The target is a DUF982 domain-containing protein from Mesorhizobium, and the sequence used here may be just one domain of it.

Target sequence: MDKLQFTVPVRIKADPTAHVSEIYDVDDALTFLQNWETGRLGPVYQTAMSSCFAAKVNEVTAEQARNDFLNFAQVAGILAKDDAPSTVPEGENGLKPVPK

The site is a mostly helical surface, and the binder is a nanobody (VHH).

Starting nanobody: QVQLVESGGGLVQAGGSLRLSCAASGFSLSLLMMHWYRQAPGKEREWVAAINIILGLTHYADSVKGRFTISRDNAKNTVYLQMNSLKPEDTAVYYCNVEEYPSPSRKEDYWGQGTQVTVSA

This is the structural model for those sequences.
């Protein structure tokens, strides 16, 4: 397993009308945080960025970085719910969680 | 496309100081995350220091902690490595490395060509 890969992806829905995005590793999290310009002064954003950066230099684990990023996503109100629309088409009109 | 040019290397006696520069071009914003690595002849490339440009956070390898300081000048798109109290074991080619994330599924690494640091006893 990649040392920077999350064991469980963090599922993000930044726009209520958008698809669910999945954050699979520390690099994905850093990409998101780099482009998140609102609220950078908040302690939860700064903790997430600090942990992801520290993980890149082997000072903390990828799971610690994931936990801090998850907390950031919760506080920012962008954590996807389990019943978010599936990206996999269904012929029965049923919805399933995004695979993985 | 990002291009990195290291400079400031040279020959110095033990106990001396050098300041390395890594000038970046090919992007319109400040450096995002920047690392210094070094490689001595016959050895694996070794991480030395890192800086997170957004928060100004820094980390150092134990072997250089207290002697080296990484800093930035965003106006010049340049990151510096101030090396004090140099030892012969610091002799190496020093490389800067930038990681850029142009999209969530895409990571790109950029490396400079390196600058030689030689510390004589």
């Amino acid at each position: 397993m990649d040392k920077l890969q999350f064991t469980v992806p963090v599922r993000i829905k930044a726009d209520p009308t958008a698809h669910v995005s999945e954050i699979y590793d520390v690099d994905d999290a850093l990409t998101f945080l780099q482009n998140w310009e609102t609220g950078r002064l908040g302690p939860v954003y700064q903790t997430a960025m600090s942990s992801c950066f520290a993980a890149k230099v082997n000072e903390v684990t990828a799971e610690q970085a994931r936990n801090d990023f998850l907390n950031f996503a919760q506080v920012a109100g962008i954590l996807a719910k389990d019943d978010a629309p599936s990206t996999v088409p269904e012929g029965e009109n049923g919805l399933k969680p995004v695979p993985k | 496309q990002v291009q990195l040019v290291e400079s400031g290397g040279g020959l110095v006696q033990a106990g001396g100081s050098l300041r390395l520069s890594c000038a970046a071009s090919g992007f319109s914003l400040s450096l995002l995350m920047m690392h210094w690595y070094r490689q001595a002849p016959g050895k694996e490339r070794e991480w030395v220091a890192a800086i997170n440009i957004i928060l100004g956070l820094t980390h150092y390898a134990d072997s250089v902690k207290g002697r080296f300081t990484i800093s930035r000048d965003n106006a010049k798109n340049t990151v510096y490595l101030q090396m004090n109290s140099l030892k012969p074991e610091d002799t190496a080619v020093y490389y800067c490395n930038v990681e850029e994330y142009p999209s969530p599924s895409r990571k790109e690494d950029y490396w400079g060509q390196g600058t030689q640091v030689t510390v004589s006893a």

Numbering is sequential along each chain, with no antibody scheme applied. The target's helices present Asp27, Leu30, Thr31 and Gln34 in one stretch and Gln46, Met49, Ser50, Phe53, Lys56 and Val57 in another, while Arg40 and Glu59 lie in loops. At the start, the nanobody's CDR2 covers target Met49 and Phe53, CDR1 reaches Leu30, Gln34 and Phe53, and CDR3 meets Asp27, Thr31 and Lys56.

All structures are computer models, and the effects on binding are predicted from them rather than measured. Each variant is built on and compared with the template, meaning the best design so far.

## Variant 1: Y101F

Y101F, in CDR3, is predicted to be neutral. Binder Tyr101 hydrogen-bonds to target Asp27 and Lys56 and rests against Asp27 and Thr31. Phenylalanine keeps the packing but lacks the hydroxyl for those bonds, which suggests that the ring matters more here. The template keeps tyrosine.

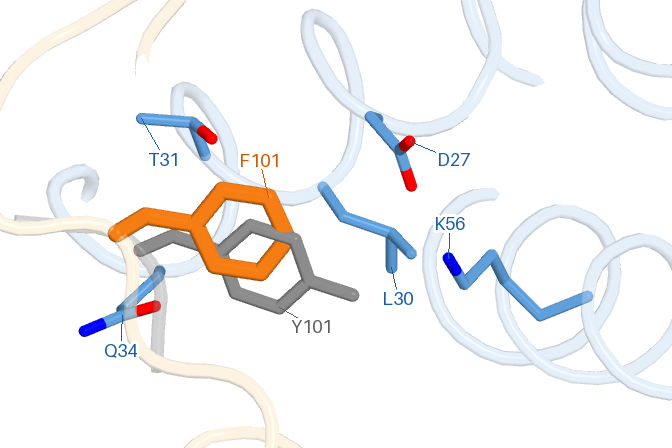
Y101F near target Asp27, Thr31 and Lys56, with the old side chain in gray, the new one in orange and target residues in blue. Dashes in these pictures mark polar contacts in a single prediction; the description keeps to bonds found in a majority of the models.

## Variant 2: M33I

The CDR1 substitution M33I is predicted to strengthen binding. Methionine touches target Leu30 and Phe53, whereas isoleucine keeps only Phe53, and neighboring binder Leu32 gains contact with target Met49. A shorter, less flexible hydrophobic side chain may let the loop settle better against this nonpolar patch. M33I is carried forward.

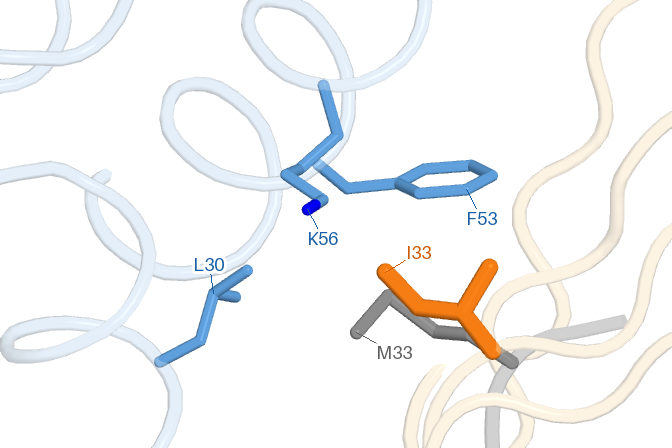
M33I beside target Leu30, Phe53 and Lys56.

## Variant 3: N52S

In CDR2, N52S is expected to reduce affinity sharply. Binder Asn52 lies against target Met49 and Phe53, but with serine the complex cannot be modelled reliably. Serine may be too small to fill that space, although there are no dependable new contacts to confirm this. The template is unchanged.

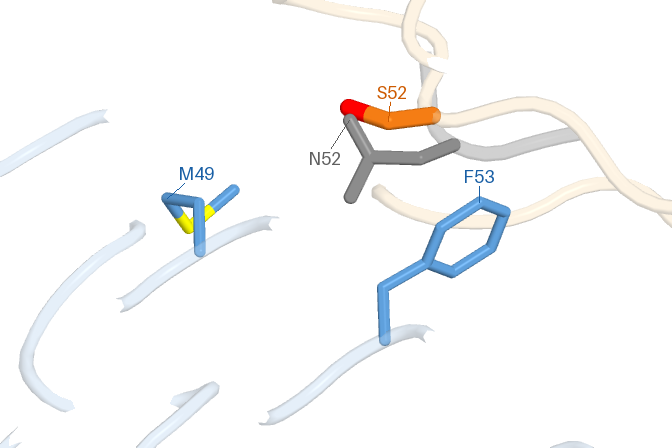
N52S with target Met49 and Phe53.

## Variant 4: L32Y

Weaker binding is predicted for L32Y in CDR1. Binder Leu32 fits among target Leu30, Gln34 and Met49, while the tyrosine variant has no well-defined placement. A long, rigid ring with a polar tip plausibly suits this space less well than leucine does. Leu32 stays.

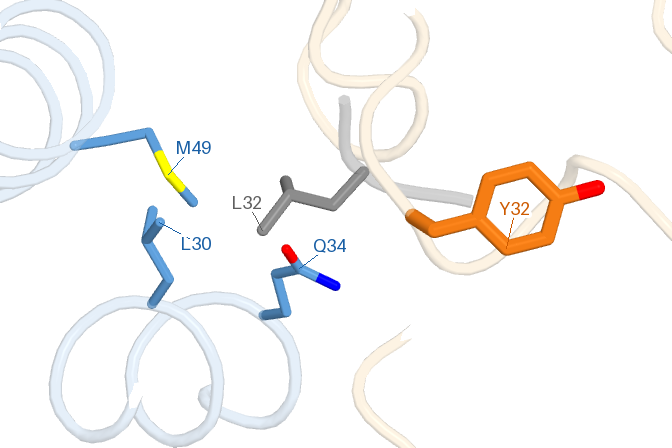
L32Y among target Leu30, Gln34 and Met49.

## Variant 5: S103N

S103N, in CDR3, is expected to leave affinity about the same. Binder Ser103 has a backbone hydrogen bond with target Thr31, which asparagine only grazes. That bond appears to contribute little, and the substitution is not adopted.

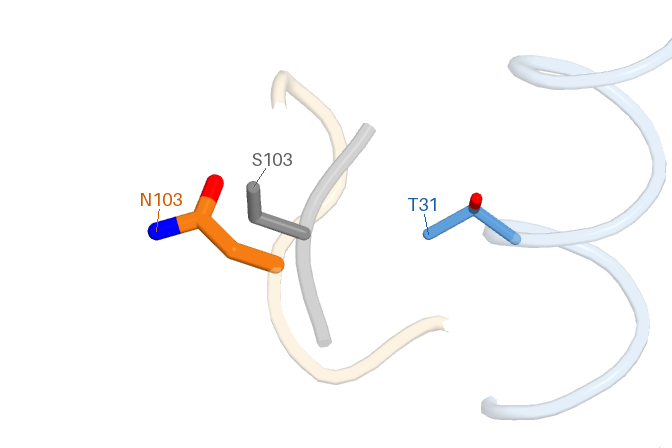
S103N next to target Thr31.

## Variant 6: S103H

At the same position, S103H is predicted to be neutral. Histidine also trades the backbone hydrogen bond for marginal contact with target Thr31. There seems to be room for a larger side chain, but the ring finds no useful partner. The template retains serine.

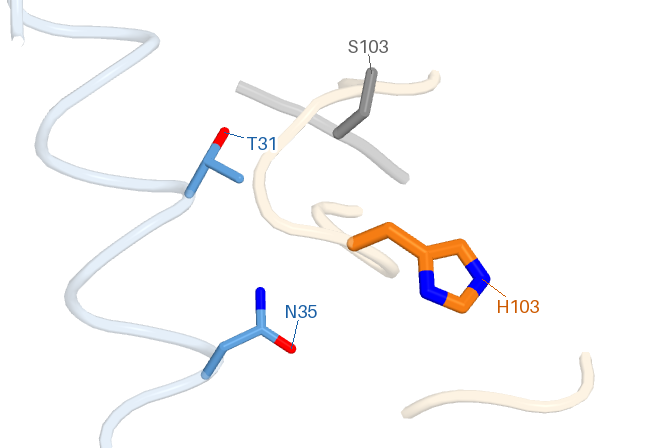
S103H near target Thr31 and Asn35.

## Variant 7: S30G

Little change in binding is predicted for S30G in CDR1. Both serine and glycine make a backbone hydrogen bond with target Gln34. Such a bond needs no binder side chain, which probably explains the tolerance. The template stays as it is.

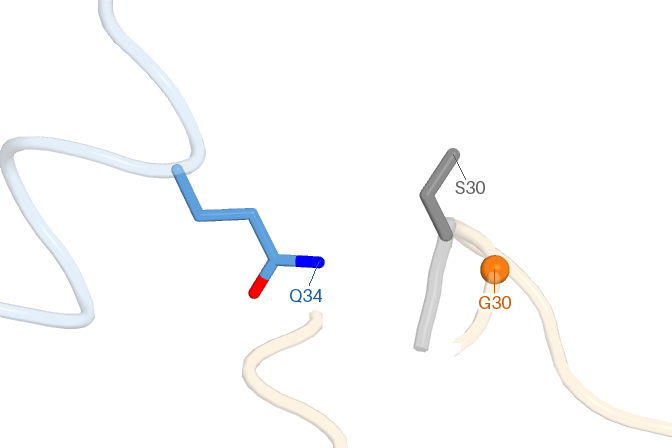
S30G beside target Gln34.

## Variant 8: L29P

L29P, also in CDR1, is expected to enhance affinity. Neither leucine nor proline touches the target consistently in this comparison, so contacts do not explain the gain. Proline restricts the backbone and may hold the loop in a shape suited to binding. Pro29 joins Ile33 in the template.

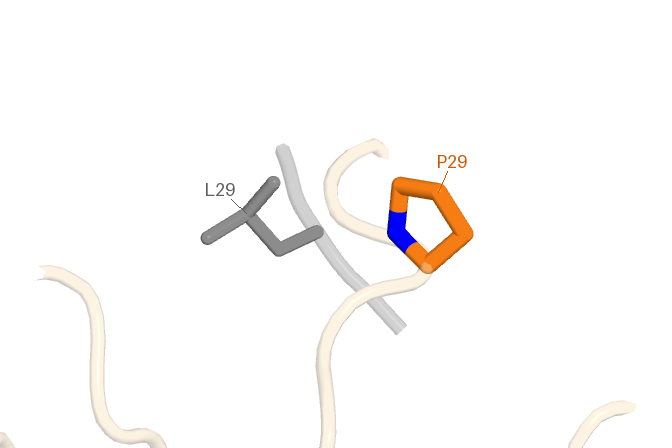
L29P, with the old binder laid onto the new pose and no target residue close enough to draw.

## Variant 9: L57V

The CDR2 substitution L57V is predicted to be beneficial. Binder Leu57 contacts target Ser50 and Phe53. Valine keeps Phe53, while binder Leu55 takes over the contact with Ser50. The smaller branched side chain may let the loop sit more snugly on the helix while still covering the aromatic ring. L57V is kept.

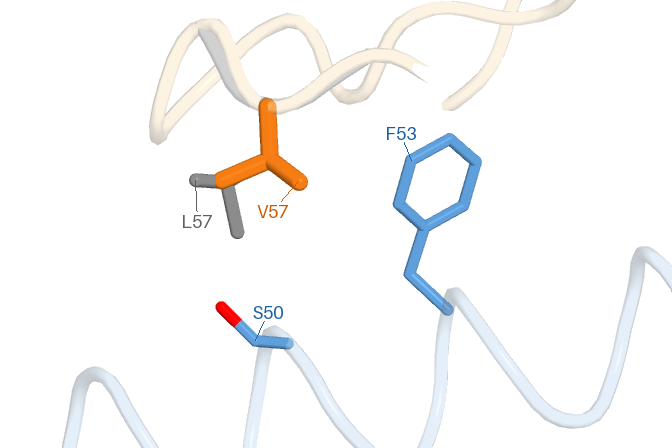
L57V against target Ser50 and Phe53.

## Variant 10: V57P

V57P, at the same CDR2 position, is predicted to weaken binding greatly. Proline still touches target Phe53, as valine does, but binder Ile54 loses target Arg40 and binder Leu55 loses target Ser50. These neighboring losses suggest that proline's constrained backbone distorts the loop. The template keeps valine.

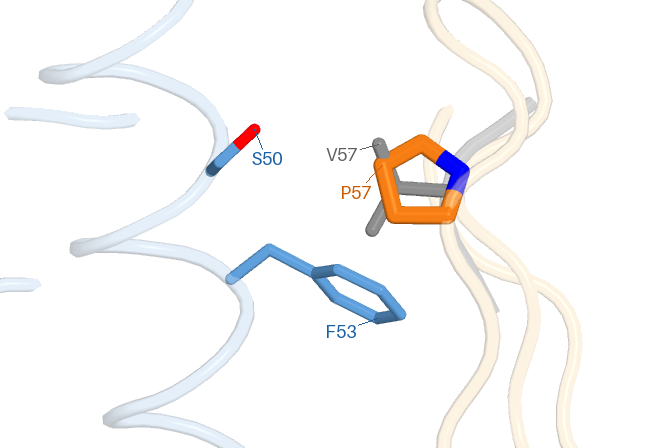
V57P with target Ser50 and Phe53.

## Variant 11: E99W

In CDR3, E99W is predicted to be strongly deleterious. Binder Glu99 forms a salt bridge with target Lys56, a residue that tryptophan merely brushes. Losing the charge pair is a likely cause, though the bulk of the indole ring may also contribute. Glu99 is retained.

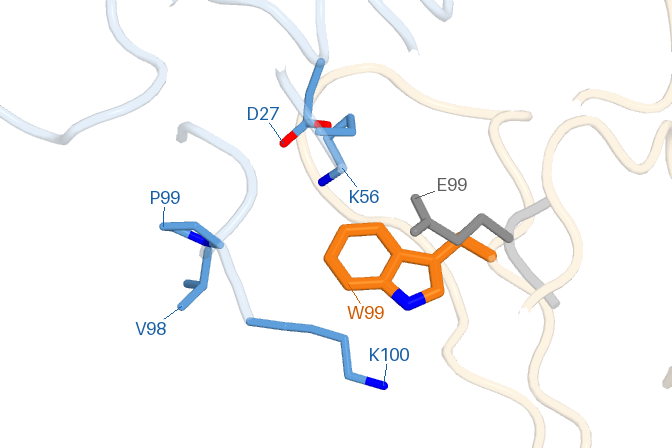
E99W near target Asp27, Lys56 and Val98 to Lys100, with the old binder laid onto the new pose.

## Variant 12: N52S

N52S, now made on the template carrying Pro29 and Val57, is expected to reduce affinity severely. Asparagine's packing against target Met49 and Phe53 again gives way to an uncertain binding arrangement. The gains elsewhere apparently do not make up for so small a side chain here, and the variant is set aside.

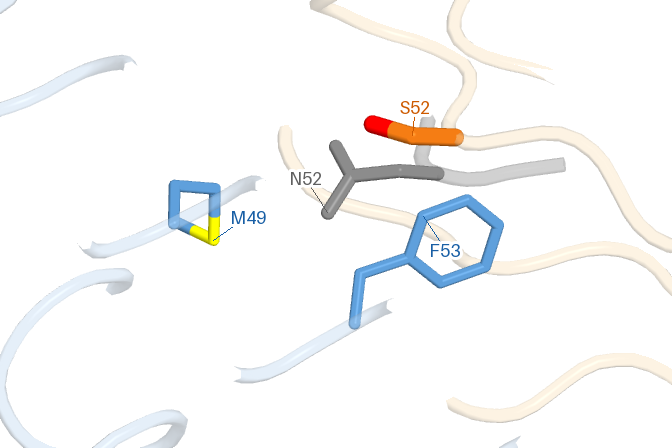
N52S beside target Met49 and Phe53.

## Variant 13: N52R and T58N

Together, the CDR2 substitutions N52R and T58N are predicted to weaken binding markedly. In the template, Asn52 sits on target Met49 and Phe53, and Thr58 only skims Phe53. Neither replacement can be placed with confidence. A long, charged arginine could be a poor match for this hydrophobic patch, but its effect cannot be separated from that of T58N. Neither is kept.

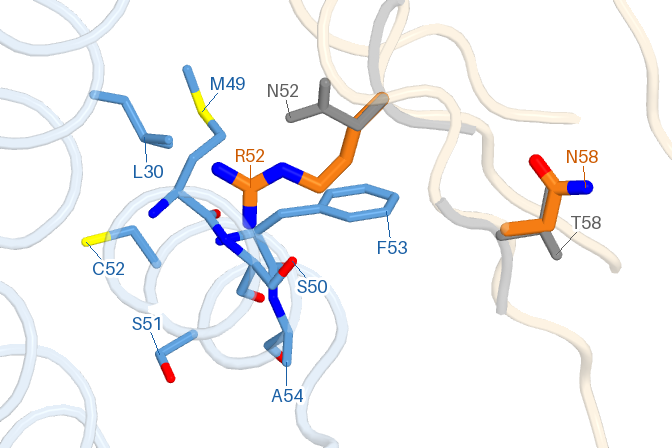
N52R and T58N near target Leu30 and Met49 to Ala54, with the variant laid onto the earlier design's pose.

## Variant 14: Y101W

Y101W, in CDR3, is expected to reduce affinity substantially. Tryptophan loses tyrosine's hydrogen bonds to target Asp27 and Lys56. It still lies against Asp27, Leu30 and Thr31, and adds packing with Lys56 and a backbone hydrogen bond with Gln34. Since phenylalanine gives up the same bonds without apparent cost in the starting design, the larger ring is the likelier problem, despite its added contacts. Tyr101 stays.

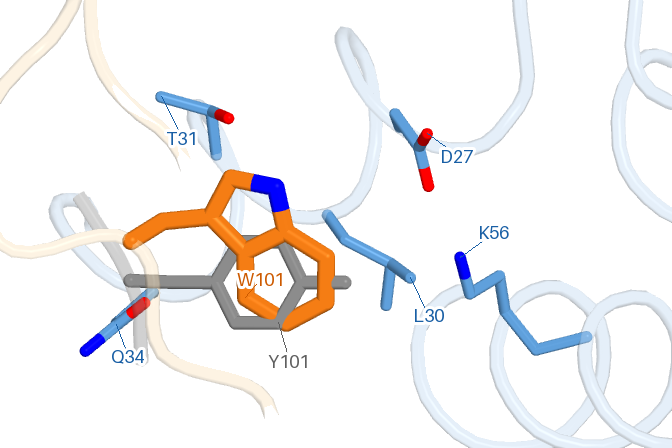
Y101W among target Asp27, Leu30, Thr31, Gln34 and Lys56, with the old binder laid onto the new pose.

## Variant 15: A50G and Y101F

Combining A50G in CDR2 with Y101F in CDR3 is predicted to be deleterious. Binder Ala50 rests on target Phe53, which glycine hardly reaches. Phe101 preserves the ring packing but drops the hydrogen bonds to target Asp27 and Lys56, and binder Ser105 gains a backbone hydrogen bond with target Asp28. The neutral result for Y101F alone points toward the missing alanine methyl group, although that result comes from an earlier template. The pair is not adopted.

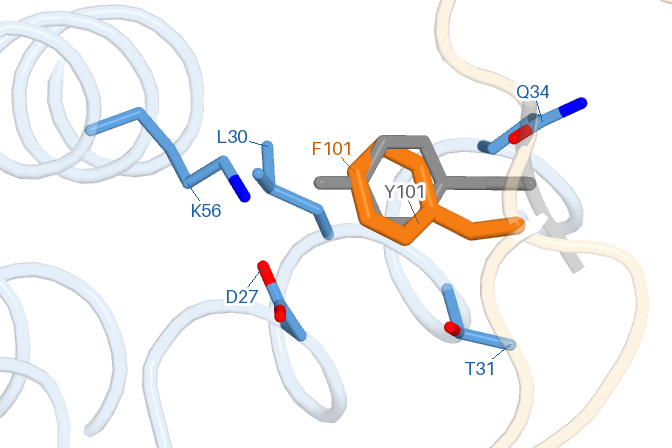
Y101F with target Asp27, Leu30, Thr31, Gln34 and Lys56.

## Variant 16: A50N

For A50N in CDR2, much weaker binding is predicted. Alanine's methyl group meets target Phe53, whereas the asparagine variant yields no trustworthy model of the complex. The space beside the ring may be too tight and nonpolar for an amide. The binder keeps Ala50.

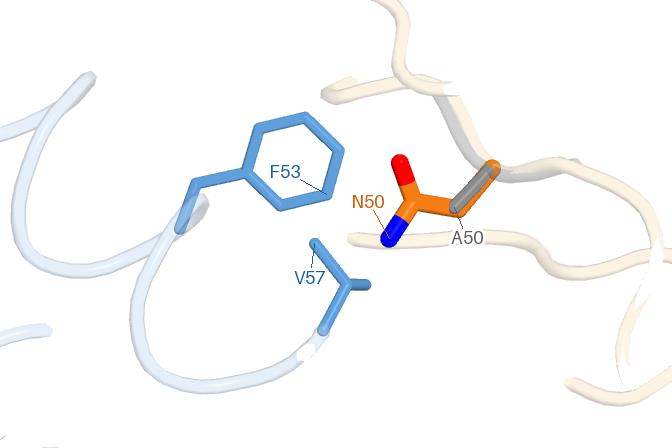
A50N near target Phe53 and Val57, with the variant laid onto the earlier design's pose.

## Variant 17: L31H

The CDR1 substitution L31H is expected to reduce affinity. Leucine makes only glancing contact with target Gln34, and histidine has no consistent partner. So small a difference does not explain the result, and an effect on loop shape is one possibility. The template retains Leu31.

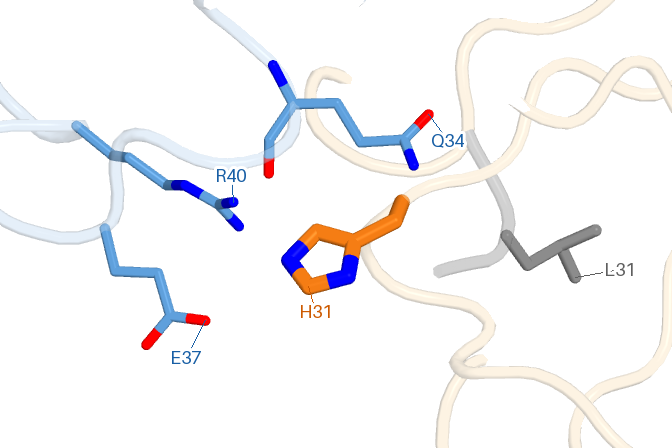
L31H near target Gln34, Glu37 and Arg40, with the old binder laid onto the new pose.

## Variant 18: P29L and I54Q

P29L in CDR1, paired with I54Q in CDR2, is predicted to weaken binding. In the current template, Pro29 has a backbone hydrogen bond with target Gln34, which leucine lacks. Binder Gln54 exchanges isoleucine's packing against target Gln34 and Arg40 for a hydrogen bond to Tyr45. Reversing the favorable L29P could account for the loss, so the effect of I54Q remains open. Both are left out.

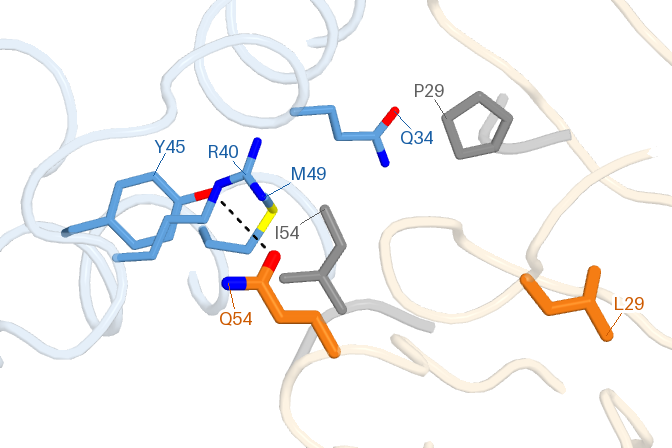
I54Q and P29L with target Gln34, Arg40, Tyr45 and Met49.

## Variant 19: N52L and S103R

N52L in CDR2 and S103R in CDR3 are together expected to enhance affinity. Leucine covers target Met49 and Phe53 as asparagine does, with similar size but a nonpolar surface. Binder Ser103 has no stable contact in this template, whereas Arg103 lies against target Asp27 and forms a salt bridge with it, though it also approaches the like-charged Lys56.

Elsewhere, binder Ile54 gains target Met49, binder Ser30 and Leu32 lose their contacts with target Gln34, and binder Leu55 loses target Ser50. Better hydrophobic matching and the new charge pair are both plausible reasons for the gain, and neither is tested alone. Both substitutions are carried forward.

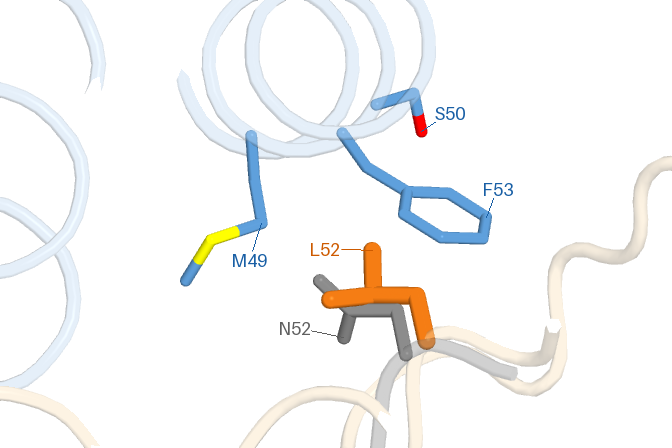
N52L against target Met49, Ser50 and Phe53.

## The resulting design

The best design carries L29P, M33I, N52L, L57V and S103R. It is predicted to bind much more strongly than the starting nanobody, and its interface is modelled with confidence.

Final sequence: QVQLVESGGGLVQAGGSLRLSCAASGFSPSLLIMHWYRQAPGKEREWVAAILIILGVTHYADSVKGRFTISRDNAKNTVYLQMNSLKPEDTAVYYCNVEEYPRPSRKEDYWGQGTQVTVSA

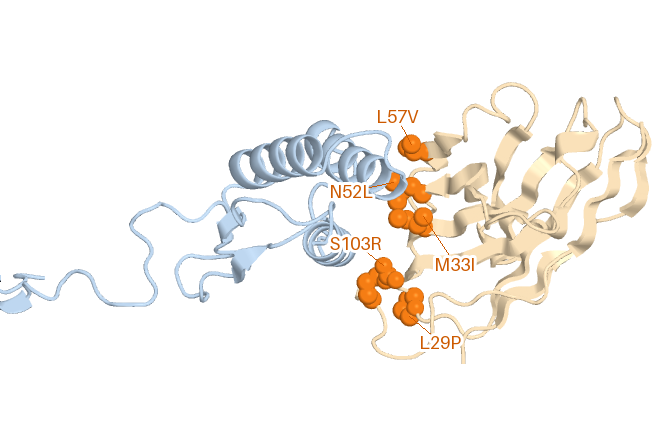
The whole final complex, with the target in pale blue, the binder in pale orange and side chains that differ from the start as orange spheres.

## What this target wants from a binder

The predictions favor compact hydrophobic side chains around target Met49 and Phe53. Binder Ile33, Ala50, Leu52 and Val57 surround Phe53, while Leu32, Leu52, Ile54 and Leu55 cover Met49. Binder His59 and framework Trp47, neither of them varied, extend the interface to target Val57. Fit appears to matter more than bulk, with leucine favored at binder position 32, isoleucine at 33, alanine at 50 and valine at 57.

At the charged part of the site, the favored arrangement pairs binder Glu99 with target Lys56 and places a tyrosine-sized ring at position 101 against target Asp27 and Thr31. Binder Arg103 complements target Asp27, although it and Leu52 are supported only as a pair. Proline is favored at binder position 29, possibly for loop shape.

The predictions argue against serine at binder position 52, asparagine at 50, proline at 57 and tryptophan at 99 or 101, and less strongly against tyrosine at 32 and histidine at 31. Arginine at 52 and glycine at 50 are also suspect, though each is seen only alongside another substitution.